# Designing a minibinder against a Treponema pectinovorum ATP-binding cassette protein

An arginine on a target loop marks this site, meeting three acidic and two hydrophobic side chains of the starting binder. The target is an ATP-binding cassette domain-containing protein from Treponema pectinovorum, possibly a single domain of it, and the binder is a helical, 72-residue minibinder. All structures and binding changes here are computed, not measured in a lab.

Target sequence: MDIEIKNLKIEYSTKTLFKDFSITFPQNKISALIAPSGWGKTSLLNFIAQNFKNISYCFQDLRILEGNDVFTNLFIPLKNKFLKEESLAKIDFILKQFELFDKKNQKCRDLSGGEKQRVALARAIVFPSKILLLDEPFQNLDLQLKNKLMDFIKTEHKKENRTVILVTHDRTEAQYLADEIFEF

Starting binder: NEEEDEEELLKLFKEFLKGLSKEERKSIIDLLKEIVDDGEPSELKVMFYQFVGPEPKNVEAFVKVVREFAKQ

Backbone model:
Amino acid sequence: MDIEIKNLKIEYSTKTLFKDFSITFPQNKISALIAPSGWGKTSLLNFIAQNFKNISYCFQDLRILEGNDVFTNLFIPLKNKFLKEESLAKIDFILKQFELFDKKNQKCRDLSGGEKQRVALARAIVFPSKILLLDEPFQNLDLQLKNKLMDFIKTEHKKENRTVILVTHDRTEAQYLADEIFEF
Amino acid sequence: NEEEDEEELLKLFKEFLKGLSKEERKSIIDLLKEIVDDGEPSELKVMFYQFVGPEPKNVEAFVKVVREFAKQ
């Protein structure tokens, strides 16, 4: 089912983000939304998370468990979804792809900003959902690693056929990943 | 008609927490408290779905549950 938003209105006391905004994100596709800072990209993702079901979300603020290790951050969401051995295999696989396997047992508070970013992104991807929301997921990554992760995301998307919404200010990320581009 | 009540959410959350180590439980509660204090209800909805399993239909009831645990 497509993600259909009609006549969205979001206002603050001194600012209107959306007055009468409509958009449809096609099901089973990677859609990228390109817009400048302050346009309301995160507010749009939060509206989708509030009003739609079966969502995994890589938040702008990451929302990782800083006092726990990398493994624990990925395992807690999976422990009720799969047998333990299956969860371990999924975690090891994505950590190797994300160049975090050697950091599996490090506490997240001791990671670099780019490493924390990759933990949050890996956690969002490995969790089984119909809708995946990605809020500026590559902002702390160098180009080589970013391209490797985008290749992985495209490959996994072909297998799982999720509805993915990527919000980004970077046109090259959108062009690399997305099936559909929405620019504002 | 399918409105969740606070007691059902509290029961599910307590059962989830019992399955965690002491360190994991603390980290989960600290993160959820942070989101209640300065985040969005949609974040709590997603985190509850990911951690506990069923999606809360009444996010405001879940916010109240998290606030109760934050007082402890």

Replacements are always in the binder. Residues in three-letter form belong to the target unless called the binder's.

## Candidate 1

The replacements are glutamate 24 to leucine, glutamate 40 to glutamine, serine 42 to arginine and glutamate 43 to glutamine. Beforehand, position 24 rests on Thr72 and Ile76, 40 grazes Asn46, 42 nestles against Asn46, Ala49 and Gln50, and 43 salt-bridges Arg63.

Introduce these and what you get is a large decline in predicted binding. Position 42 retains only Gln50, the salt bridge becomes a hydrogen bond, and packing on Leu65 and Ile76 thins elsewhere. Arginine may be too bulky for serine's niche.

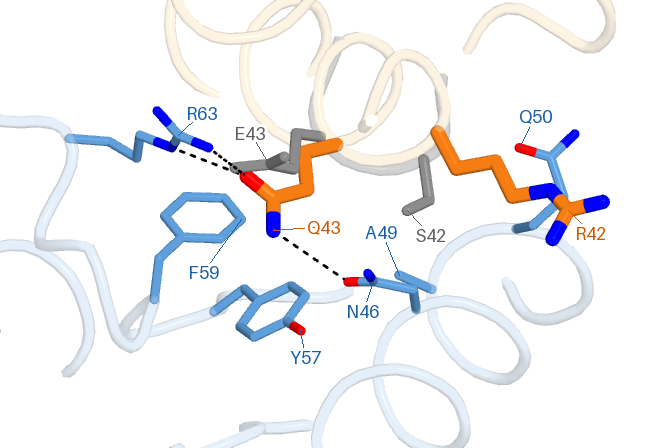
Glutamate 43 to glutamine and serine 42 to arginine near Gln50 and Arg63, with old side chains gray, new ones orange and target residues blue. Each close-up shows one of several predicted models, with close polar atoms joined by dashes; the discussion ignores those that don't recur across predictions.

## Candidate 2

Phenylalanine 16 to glutamine changes a helix 1 contact with Ile76, and aspartate 38 to asparagine changes a helix 2 partner of Arg63.

The predicted interface is likely worse than that of the running best. Glutamine hydrogen-bonds to Asn80, while asparagine hardly reaches Arg63. Losing the hydrophobic contact, the salt bridge or both probably outweighs new packing elsewhere.

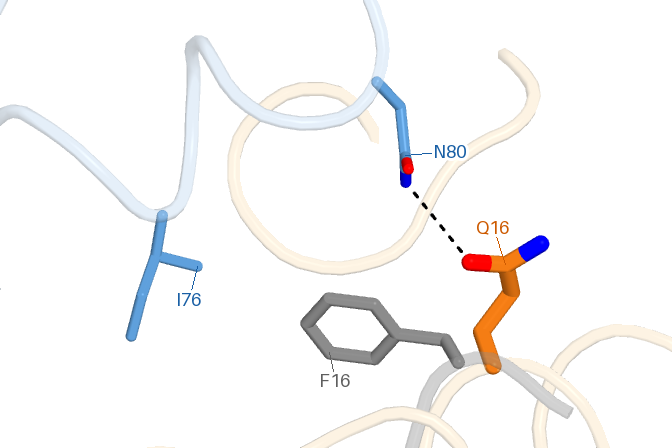
Phenylalanine 16 to glutamine, with Ile76 and Asn80.

## Candidate 3

This candidate takes glycine 19 to threonine, serine 27 to aspartate and glutamate 40 to lysine. The glycine backbone bonds to Lys79, the serine contacts Leu65 and Asn68, and the glutamate grazes Asn46.

Provided these are present, the binder's hold is predicted to tighten, and all three carry forward. Threonine adds a hydrogen bond to Lys79, and lysine brushes Asp61 and Arg63. Aspartate gains bonds to the backbone of Gly67 and Asn68, plausibly because backbone amides suit a carboxylate, though its share is not isolated.

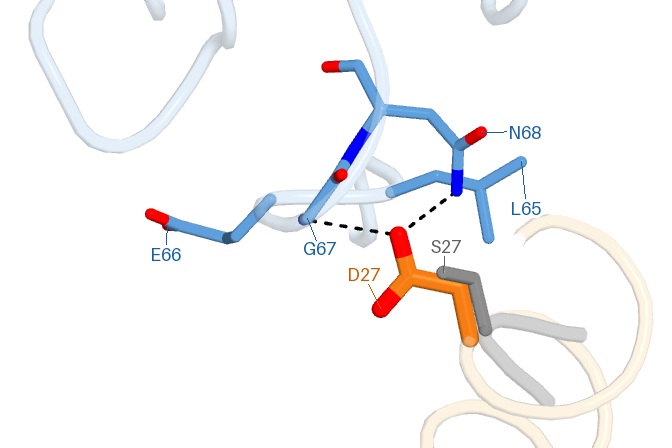
Serine 27 to aspartate beside the target loop from Leu65 to Asn68.

## Candidate 4

The replacements are phenylalanine 16 to tryptophan at Ile76, aspartate 27 to glycine at Gly67 and Asn68, glutamate 34 to aspartate at Arg63, and valine 59 to isoleucine, marginally near Gln50.

The prediction: a far worse binder. With no reliable placement on the target, its contacts cannot be read, though glycine necessarily gives up the aspartate's side-chain bonds.

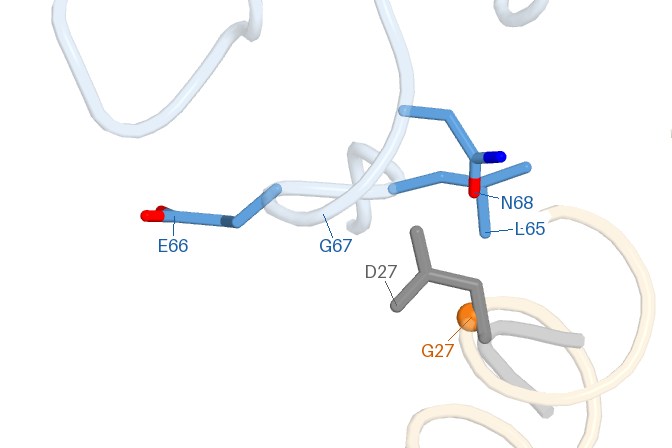
Aspartate 27 to glycine, with Leu65, Gly67 and Asn68.

## Candidate 5

Serine 42 to glutamate alters a residue bonded to Asn46 and Gln50. Glutamate 55 to histidine alters a loop residue touching Lys53 and the Asn54 backbone.

According to the prediction, this variant binds far worse than the running best. Position 42 only skims Gln50, histidine shifts onto Gln50, and helix 2 loses a Leu65 contact and an Arg63 salt bridge. A long side chain at 42 may displace the binder.

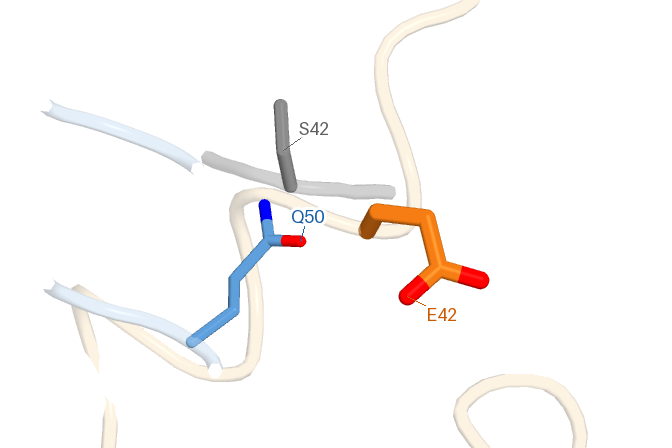
Serine 42 to glutamate near Gln50, with the old binder laid onto the new pose.

## Candidate 6

Glutamate 24 to aspartate shortens a side chain lying on Thr72 and Ile76. Glutamate 43 to isoleucine changes one that meets Phe59 and Arg63.

Introduce both and predicted binding declines steeply, leaving no dependable pose. Aspartate may fall short of its packing partners, and isoleucine offers Arg63 no polar group.

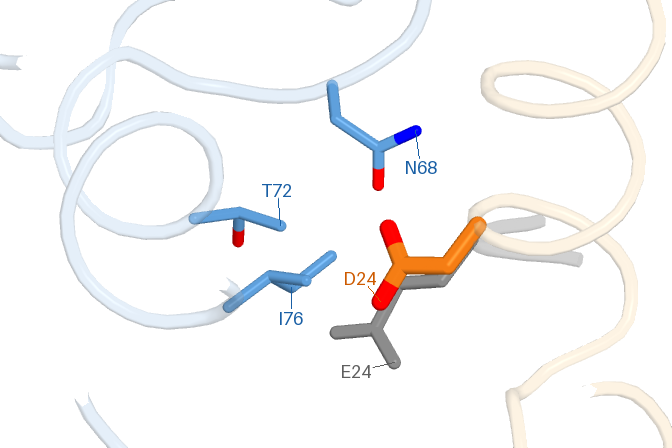
Glutamate 24 to aspartate near Thr72 and Ile76, laid onto the earlier design's pose.

## Candidate 7

Glutamate 23 to histidine and valine 52 to leucine change faint contacts with Asn68 and Asn80. Tyrosine 49 to methionine and glutamate 55 to tyrosine change two hydrogen-bond partners of Asn54, the first also lying against Phe127.

The modelled interface is likely far worse than that of the running best. The pose is uncertain, so disruption around Asn54 is only a possible cause.

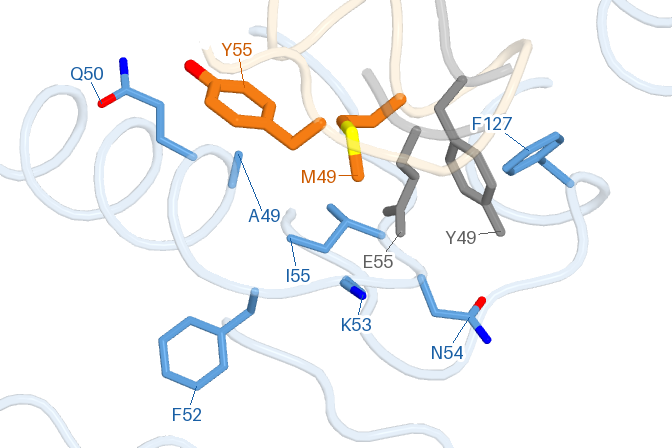
Tyrosine 49 to methionine and glutamate 55 to tyrosine, with Lys53, Asn54 and Phe127.

## Candidate 8

Three side chains grow: phenylalanine 16 to tryptophan at Ile76, leucine 31 to phenylalanine at Arg63 and Leu65, and valine 46 to tyrosine at Ile55, Tyr57 and Phe59.

With these present, the hold is expected to loosen greatly. No trustworthy pose emerges, perhaps because already packed surfaces lack room for larger rings.

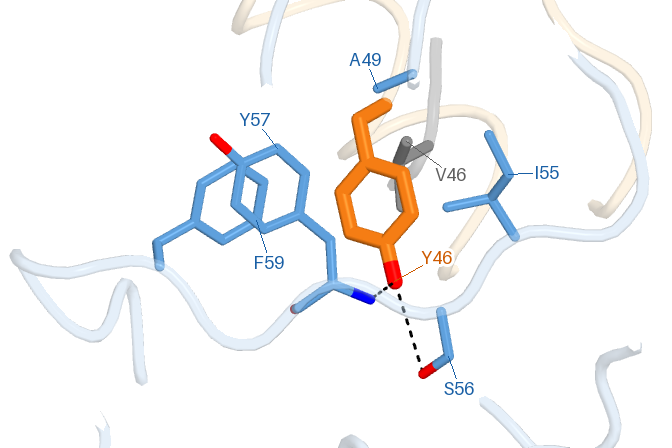
Valine 46 to tyrosine, with Ile55, Tyr57 and Phe59.

## Candidate 9

Helix 2 takes glutamate 23 to aspartate, at the edge of Asn68, and leucine 31 to lysine, against Arg63 and Leu65.

The pair: essentially no change in predicted binding, and neither is kept. Both positions retain their contacts, suggesting that lysine's hydrocarbon stem can stand in for leucine.

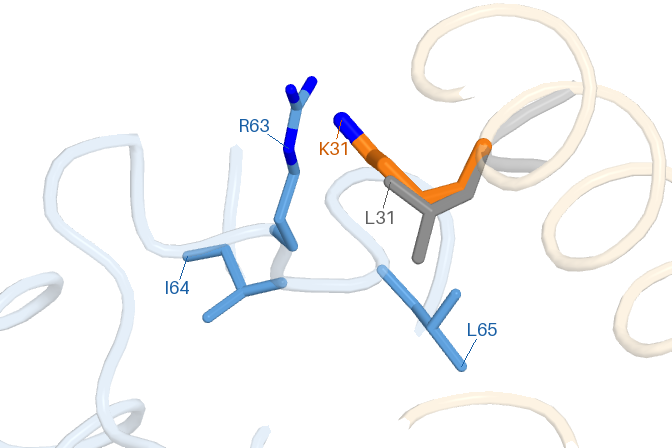
Leucine 31 to lysine, with Arg63 and Leu65.

## Candidate 10

Leucine 31 to glycine, at Arg63 and Leu65, accompanies lysine 45 to leucine. That lysine, on helix 3, hydrogen-bonds to the backbone of Ala49, Gln50 and Phe52.

The variant is predicted to bind far worse than the running best, with no settled placement. Lysine probably caps the carbonyls at the end of a target helix, which leucine cannot do, and glycine has no side chain to pack.

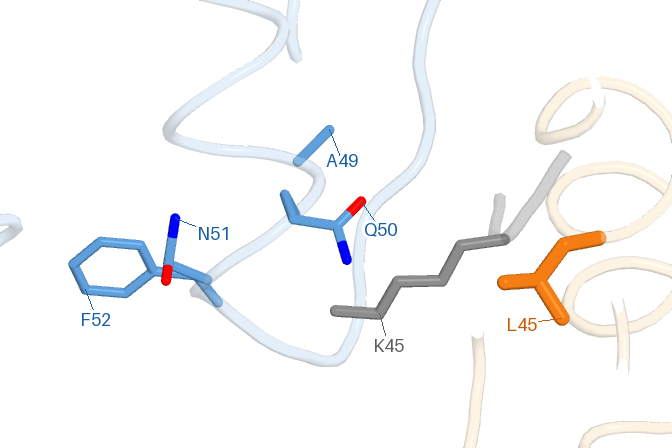
Lysine 45 to leucine near Ala49, Gln50 and Phe52, laid onto the earlier design's pose.

## Candidate 11

The replacements are phenylalanine 16 to arginine at Ile76, aspartate 38 to glutamine at Arg63, and glutamine 50 to asparagine at Ser56 and Phe127.

Introduce these and you get a large drop in computed binding and an unreliable pose. As in candidate 2, the ring at 16 and the charge at 38 disappear together, and either loss could matter.

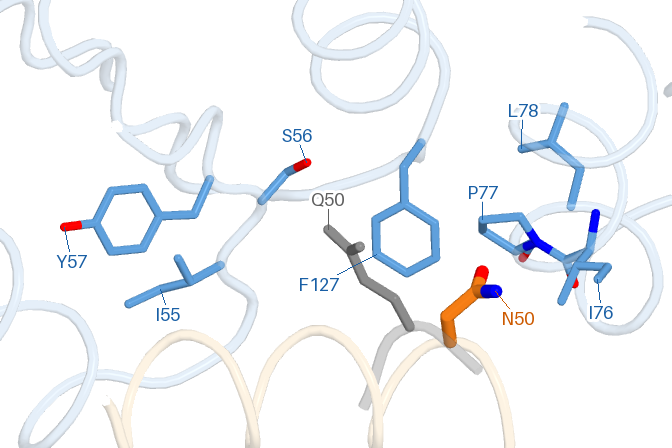
Glutamine 50 to asparagine near Ser56 and Phe127, laid onto the earlier design's pose.

## Candidate 12

Helix 3 takes serine 42 to alanine and glutamate 43 to glutamine. The serine bonds to Asn46 and Gln50, while the glutamate pairs with Arg63 but lies near the similarly charged Asp61.

The predicted interface is likely better than that of the running best, and both carry forward. Alanine fits against Asn46 and Gln50, and glutamine hydrogen-bonds to both Asp61 and Arg63, probably relieving repulsion. Candidate 1 has the same glutamine, which suggests that its decline comes from its other replacements.

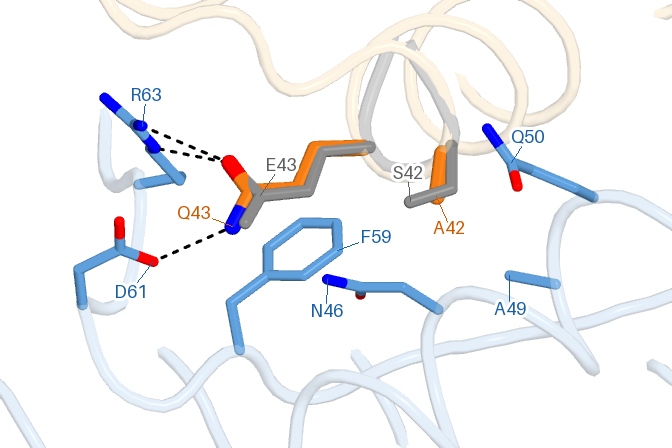
Glutamate 43 to glutamine and serine 42 to alanine, with Asn46, Gln50, Asp61 and Arg63.

## Candidate 13

Glutamate 34 to aspartate and aspartate 38 to phenylalanine alter both salt bridges to Arg63. They come with lysine 45 to phenylalanine at the target's helix end and tyrosine 49 to phenylalanine at Asn54 and Phe127.

With all four present, the modelled hold loosens sharply and the pose is unresolved. Losing polar groups at 38 and 45 is a plausible cause.

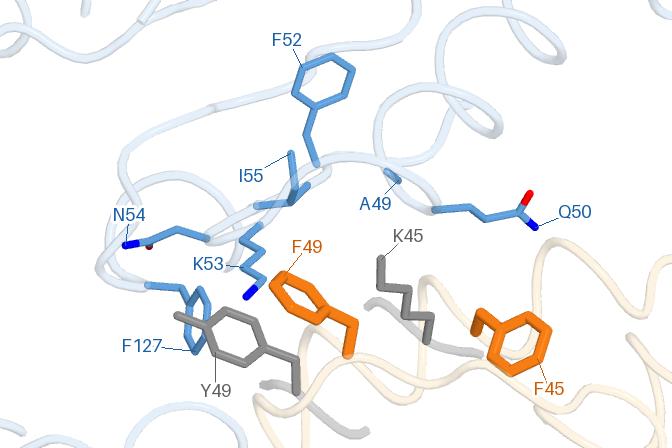
Tyrosine 49 to phenylalanine and lysine 45 to phenylalanine, with Gln50, Phe52, Asn54 and Phe127.

## Candidate 14

Leucine 10 to lysine and lysine 26 to glutamate affect positions without lasting target contacts. Aspartate 38 to glutamate lengthens an Arg63 partner, and glutamine 50 to asparagine shortens a Ser56 partner.

The prediction: a better binder, so all four carry forward. Positions 10 and 26 stay clear of the target, and 38 keeps its salt bridge. Asparagine bonds to the Ile55 backbone while still touching Phe127, and binder Val46 regains Ile55. A closer fit along this strand may help, but no replacement can be credited alone.

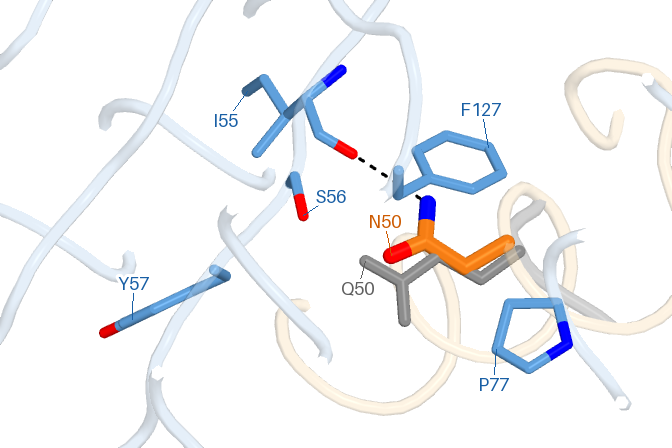
Glutamine 50 to asparagine, with Ile55, Ser56 and Phe127.

## Candidate 15

Glutamate 38 to aspartate and lysine 40 to arginine change residues that salt-bridge Arg63 and Asp61, respectively.

According to the prediction, the variant binds about as well as the running best, which stays in place. Aspartate keeps its bridge while arginine loses the one to Asp61, suggesting that either acid serves at 38 and that the Asp61 bridge adds little.

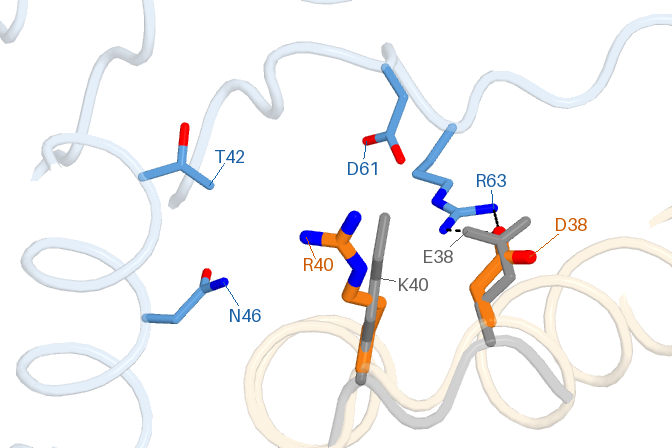
Glutamate 38 to aspartate and lysine 40 to arginine, with Asp61 and Arg63.

## Candidate 16

The replacements are aspartate 27 to glutamate at Gly67 and Asn68, proline 41 to leucine at the fringe of Gln50, and glutamate 55 to aspartate at Lys53 and Asn54.

Introduce these and predicted binding falls steeply, with no credible pose. Both acids keep their charge, so reach may matter for their bonds to the target backbone. Losing proline could also unsettle the start of helix 3.

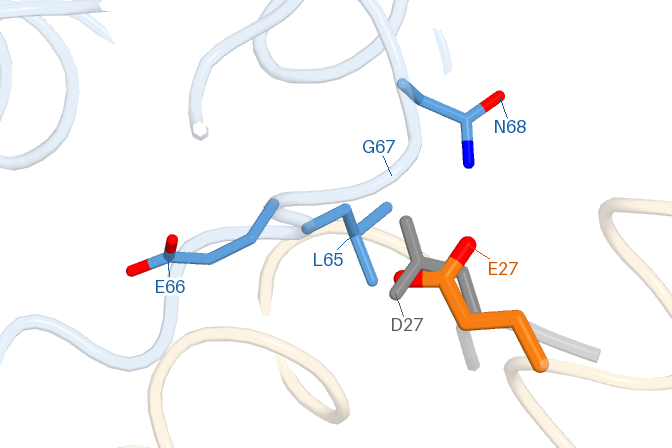
Aspartate 27 to glutamate near Gly67 and Asn68, laid onto the earlier design's pose.

## The resulting design

Candidate 14 is the overall best, combining its replacements with those of candidates 3 and 12. It is predicted to bind far better than the starting binder, with a confidently modelled interface.

Final binder: NEEEDEEELKKLFKEFLKTLSKEEREDIIDLLKEIVDEGKPAQLKVMFYNFVGPEPKNVEAFVKVVREFAKQ

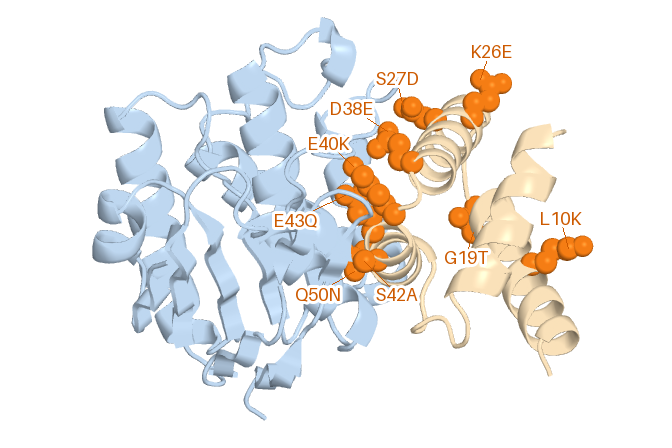
The final complex, with the target pale blue, the binder pale orange and side chains that differ from the start as orange spheres.

## What this target wants

The predictions favor an interface carried mainly by binder helices 2 and 3, although grouped replacements make each preference an inference. Around target Arg63, they favor binder Glu34, either acid at 38, and a neutral Gln43 that also accommodates target Asp61. The target backbone is best met by polar side chains of suitable length: binder Asp27, Lys45, Asn50 and Glu55.

For packing, the favored designs keep binder Phe16, Glu24, Ile28 and Phe51 around target Ile76, and leucine or lysine at 31 against target Leu65. Binder Val46 and Met47 cover target Phe59, binder Tyr49 meets target Phe127, and position 42 stays as small as alanine or serine.

The predictions disfavor combinations that put long side chains at binder position 42, a large ring at 46, glycine at 27 or 31, or hydrophobic residues at 43 or 45. The same goes for those that replace binder Phe16 or remove the charge at 38.